# Side-chain changes in an antibody against a Nitrospirota thioesterase domain protein

The surface this antibody Fv covers is mostly β-strand, bordered by a short helical turn and by loops, including the target's N-terminal segment. The target is a thioesterase domain-containing protein from unclassified Nitrospirota, possibly just one domain of it. All structures and binding effects here are model predictions, not experimental findings.

Target: MPTPVKRPSQLRAPSDESCFVCGPANPRSLCVSFRVEPKASAAEASYAPGRETQGYDGVVHGGIIAALLDEAMVKAANASGRAFATASLSVRFRSPGRVGEPLVIRGRVVERRGRLARAAATIHAVGGRLVAQAEGSLVRHG

Starting Fv: VH: EVQLQESGPSLVKPSQTLSLTCSVTGDSITSGRWNWIRKFPGNKLEYMGYIYESGVTYYNPSLESRISITRDTSKNQYYLQLNSVTTEDTATYFCARLGIFRAFDYWGQGTTLTVSS VL: QAVVTQESALTTSPGETVTLTCRSSTGAPGPLESFNWVQEKPDHLFTGLIGGTSIREPGVPARFSGSLIGDKAALTITGAQTEDEAIYFCALSGPVFTVFGGGTKLTVL

Numbering is sequential along each chain rather than by an antibody scheme. HC and LC mark the binder's heavy and light chains, and unprefixed residues belong to the target. Each variant is compared with the reference, the best design so far.

At the outset, the heavy chain meets R35, E37, E44 and S46, the light chain covers R106, R108 and H124, and both reach R7.

## HC G99→Q

With HC G99→Q in CDR-H3, computed binding goes up. Glycine only grazes Q10, whereas glutamine lies against S9 and Q10 and hydrogen-bonds to the backbone of P8 and Q10. Its amide probably helps secure this loop, which also gains hydrogen bonds from HC S31, HC R97 and HC I100, although HC I100 leaves R35. This variant becomes the reference.

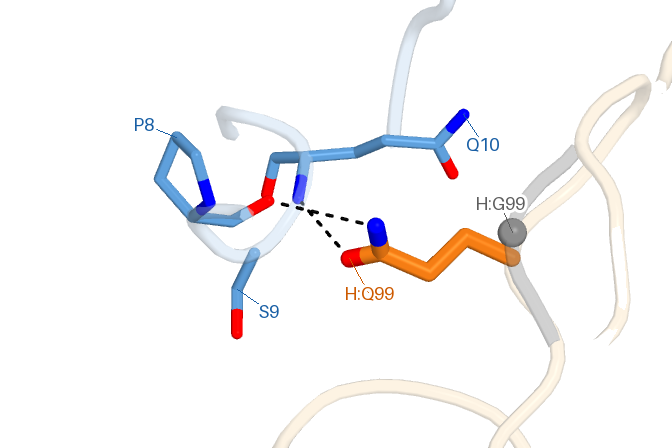
HC G99→Q beside P8, S9 and Q10, with the old side chain gray, the new one orange and target residues blue. In every panel, a dashed line is a polar contact in that particular model; the text goes by what most predictions agree on, which may be fewer bonds.

## HC S54→N

HC S54→N, in CDR-H2, leaves predicted binding about the same. Both side chains hydrogen-bond to S46, and the extra contact asparagine makes with that residue seems to add little. Serine stays.

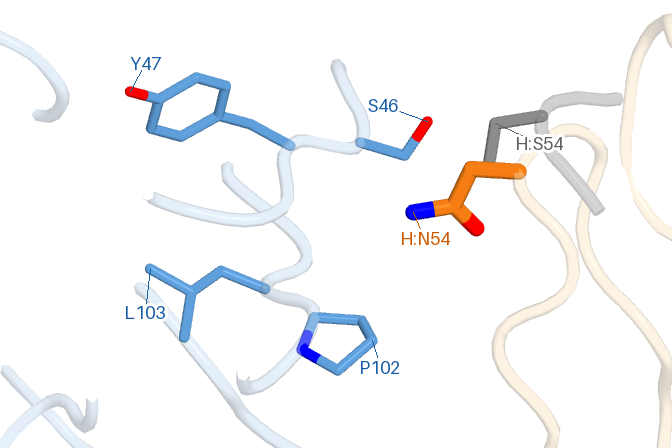
HC S54→N with target S46, Y47, P102 and L103.

## HC D105→K

The CDR-H3 change HC D105→K gives a poorer predicted binder. Aspartate only brushes R7 in the reference, and lysine finds no stable partner. Hydrogen bonds from HC R97 to the R7 backbone and from HC Q99 to the Q10 backbone also disappear. A positive charge near R7 may unsettle the loop, and the change is dropped.

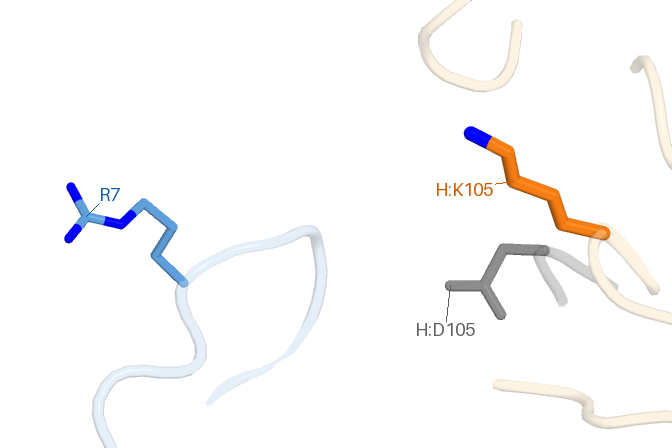
HC D105→K with target R7.

## HC F101→I

HC F101→I, also in CDR-H3, comes out behind in the prediction. Isoleucine touches A40, A42, R106 and R108, just as phenylalanine does, but LC P31 and LC L32 lose their hold on R108, while contacts with Q10 and R7 appear elsewhere. The flat ring may support the arginine better than a smaller, branched side chain. Phenylalanine is retained.

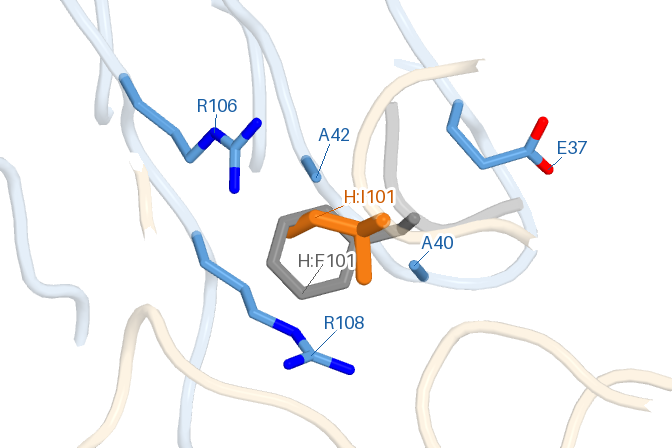
HC F101→I among target E37, A40, A42, R106 and R108.

## HC V56→F

The variant with HC V56→F in CDR-H2 is expected to be a stronger binder. Valine reaches only P102, while phenylalanine extends across P102, L103, V104 and A125. Burying more of this nonpolar patch is the likely benefit, and HC S54 and LC P58 also gain contact with S46 and V5, respectively. The reference now carries HC G99→Q + HC V56→F.

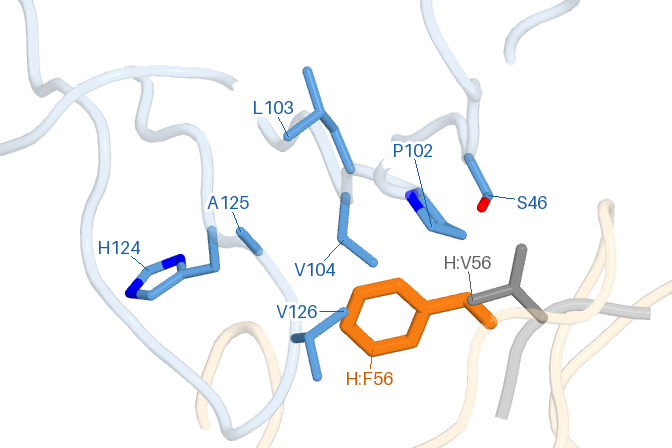
HC V56→F with target S46, P102, L103, V104, H124, A125 and V126.

## LC V96→T

Computed binding holds steady with LC V96→T in CDR-L3. Threonine has nearly the shape of valine and rests against the same H124 and G128, its hydroxyl finding no hydrogen bond on the target. Valine stays.

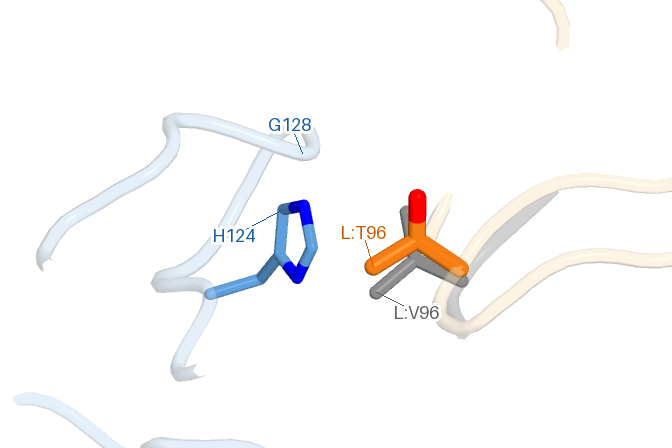
LC V96→T beside target H124 and G128.

## HC E53→Y

HC E53→Y, in CDR-H2, scores level with the reference. The salt bridge to R35 is lost, but tyrosine still lies against R35, contacts S46 and hydrogen-bonds to the backbone of S33 and S46. These interactions, with gains elsewhere at Q10 and R108, may offset the missing charge pair. The change is not adopted.

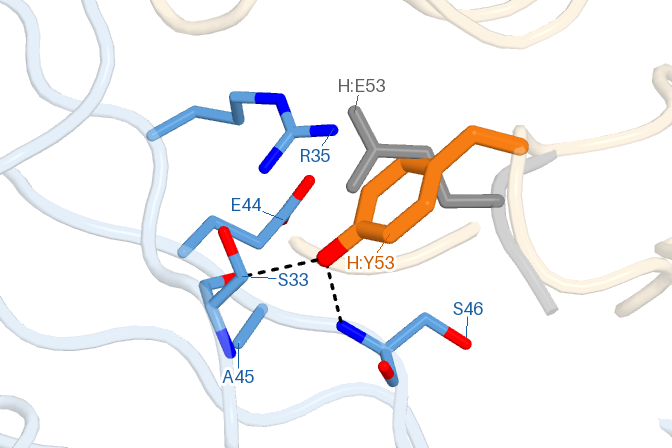
HC E53→Y with target S33, R35, E44, A45 and S46.

## HC D27→N

In CDR-H1, HC D27→N makes no clear difference to the prediction. Either residue hydrogen-bonds to S9, so the negative charge appears unnecessary. HC D105 gains a backbone hydrogen bond to R7 without evident benefit, and the reference stands.

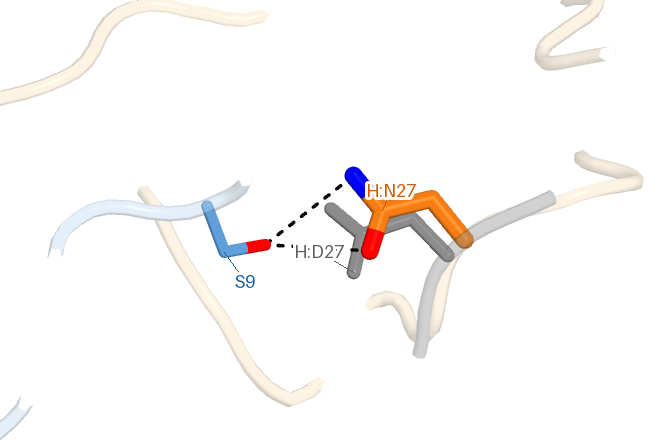
HC D27→N beside target S9.

## LC P95→L

LC P95→L, in CDR-L3, is expected to be a far weaker binder. Leucine keeps proline's contacts with R106 and H124 and adds E44, V104 and I105. Meanwhile HC S54 loses close contact with S46, and HC I100 loses A42 but gains R35. The contacts alone do not explain so large a drop. Proline may hold the loop in shape, or leucine may crowd the interface. The variant is discarded.

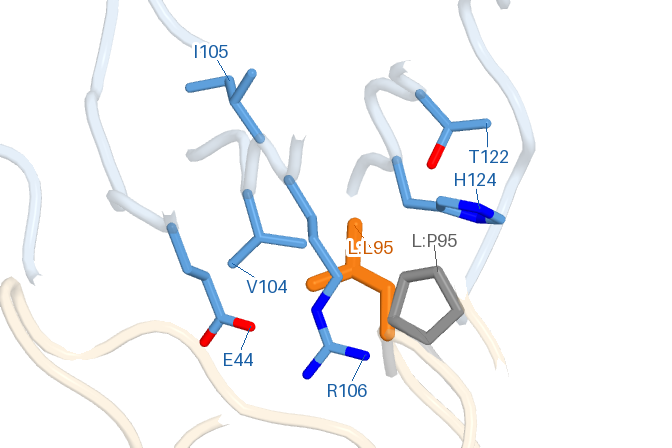
LC P95→L with target E44, V104, I105, R106, T122 and H124.

## HC Y52→A

With HC Y52→A in CDR-H2, predicted binding is essentially unchanged. Tyrosine hydrogen-bonds to E44 and lies against E44, S46 and V104, whereas alanine makes no lasting target contact. The contacts do not explain why this loss is tolerated, a reminder that a well-connected residue need not be essential. The reference keeps tyrosine.

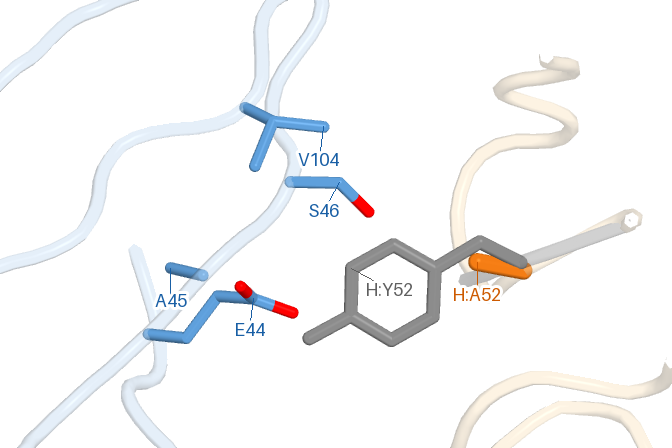
HC Y52→A with target E44, A45, S46 and V104.

## HC S31→T

HC S31→T, in CDR-H1, comes out even in the prediction. Serine's hydrogen bond to R35 gives way to simple contact with that residue, and LC P58 slips away from V5. Neither interaction appears decisive, and serine stays.

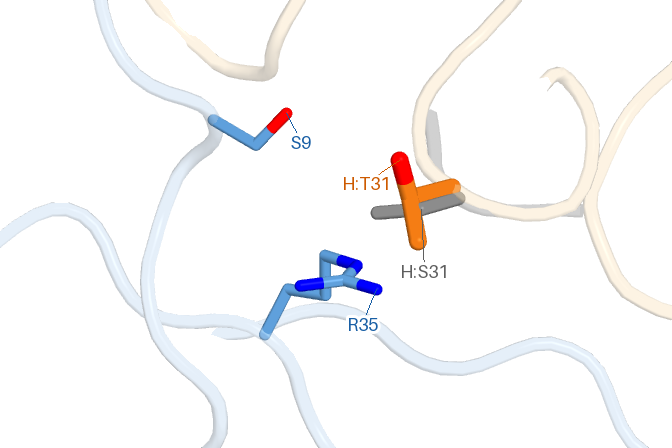
HC S31→T with target S9 and R35.

## LC I55→N

The CDR-L2 change LC I55→N scores about the same as the reference. Isoleucine rests against K39, which asparagine hardly reaches, and HC R102 loses close contact with E37. Nonpolar contact with this lysine seems to contribute little. The change is set aside.

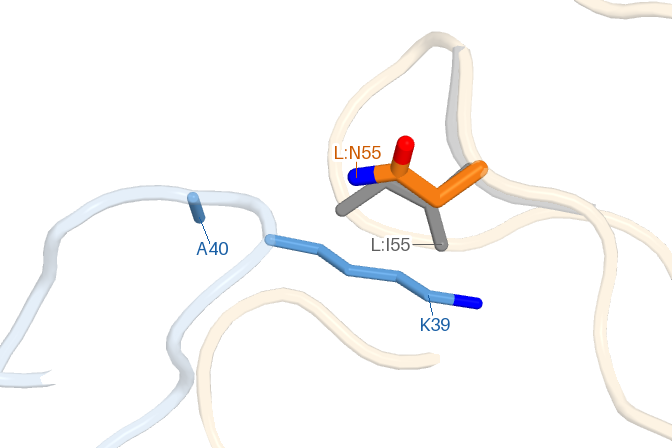
LC I55→N beside target K39 and A40.

## LC I55→M

LC I55→M is neither a better nor a poorer predicted binder. Methionine preserves isoleucine's contact with K39. Together with the asparagine variant, this suggests a position indifferent to moderate differences in shape and polarity. Isoleucine remains.

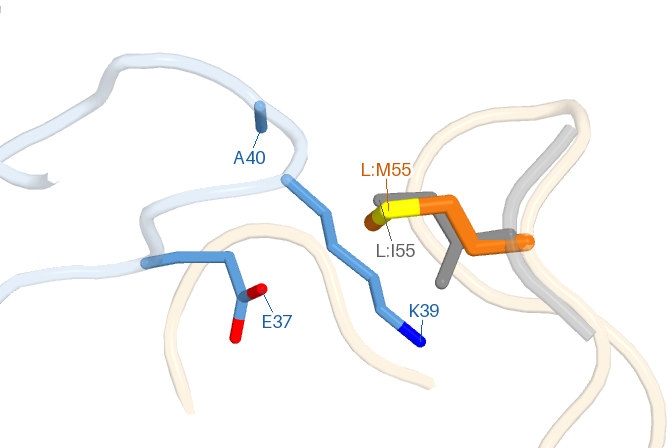
LC I55→M with target E37, K39 and A40.

## HC S54→A

Computed binding hardly moves with HC S54→A. Alanine cannot make serine's hydrogen bond to S46, but it still touches that residue and adds Y47. Since asparagine is also neutral here, the position seems to accept small side chains with or without a polar group. Serine is kept.

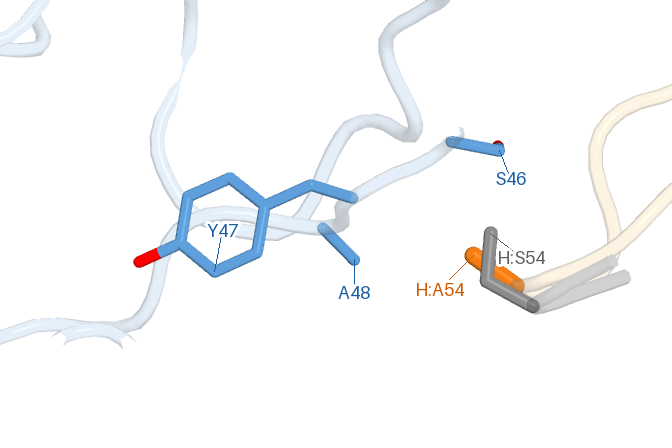
HC S54→A with target S46, Y47 and A48.

## HC S31→Y

HC S31→Y is expected to bind about as well as the reference. Tyrosine trades the hydrogen bond to R35 for contact with R12 and R35, and other binder residues gain contacts at Q10, R7 and A40. As with threonine, the hydrogen bond looks replaceable, and extra bulk brings no evident reward. The reference is unchanged.

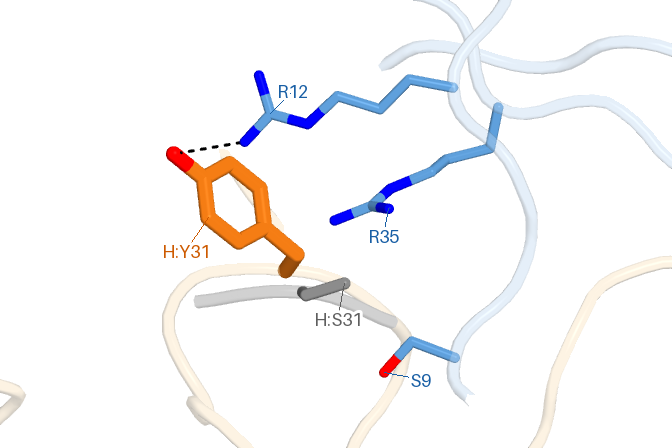
HC S31→Y with target S9, R12 and R35.

## The resulting design

The best design carries HC G99→Q + HC V56→F. It is a better predicted binder than the starting Fv, and its interface is modelled with confidence.

Final Fv: VH: EVQLQESGPSLVKPSQTLSLTCSVTGDSITSGRWNWIRKFPGNKLEYMGYIYESGFTYYNPSLESRISITRDTSKNQYYLQLNSVTTEDTATYFCARLQIFRAFDYWGQGTTLTVSS VL: QAVVTQESALTTSPGETVTLTCRSSTGAPGPLESFNWVQEKPDHLFTGLIGGTSIREPGVPARFSGSLIGDKAALTITGAQTEDEAIYFCALSGPVFTVFGGGTKLTVL

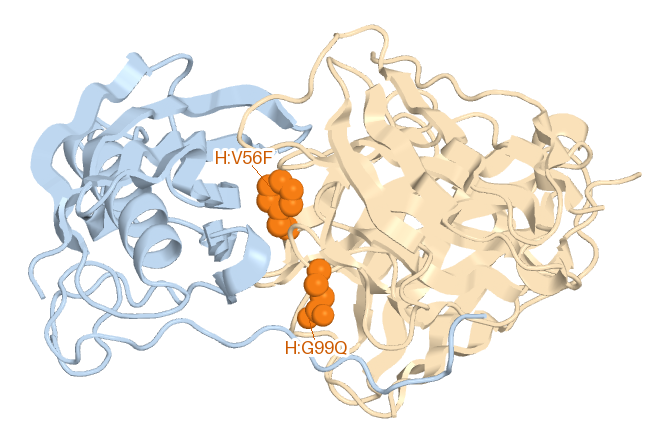
The whole final complex, with the target pale blue, the binder pale orange and the side chains that differ from the start as orange spheres.

## What this target wants from a binder

The predictions favor a side chain at HC 99 that can hydrogen-bond to the N-terminal loop's backbone, as glutamine does, and a large nonpolar one at HC 56, where phenylalanine covers P102, L103, V104 and A125. They also favor keeping the aromatic HC F101 by R106 and R108, the compact LC P95 against R106 and H124, and the acidic HC D105 near R7.

HC I100, LC L32 and the salt bridges from HC R33 to E44 and HC R102 to E37 also hold the modelled interface, but their importance is untested. HC positions 27, 31, 52, 53 and 54 and LC positions 55 and 96 tolerate the changes tried, each taken singly.

The predictions argue against lysine at HC 105, isoleucine at HC 101 and, above all, leucine at LC 95, even though it touches more of the target.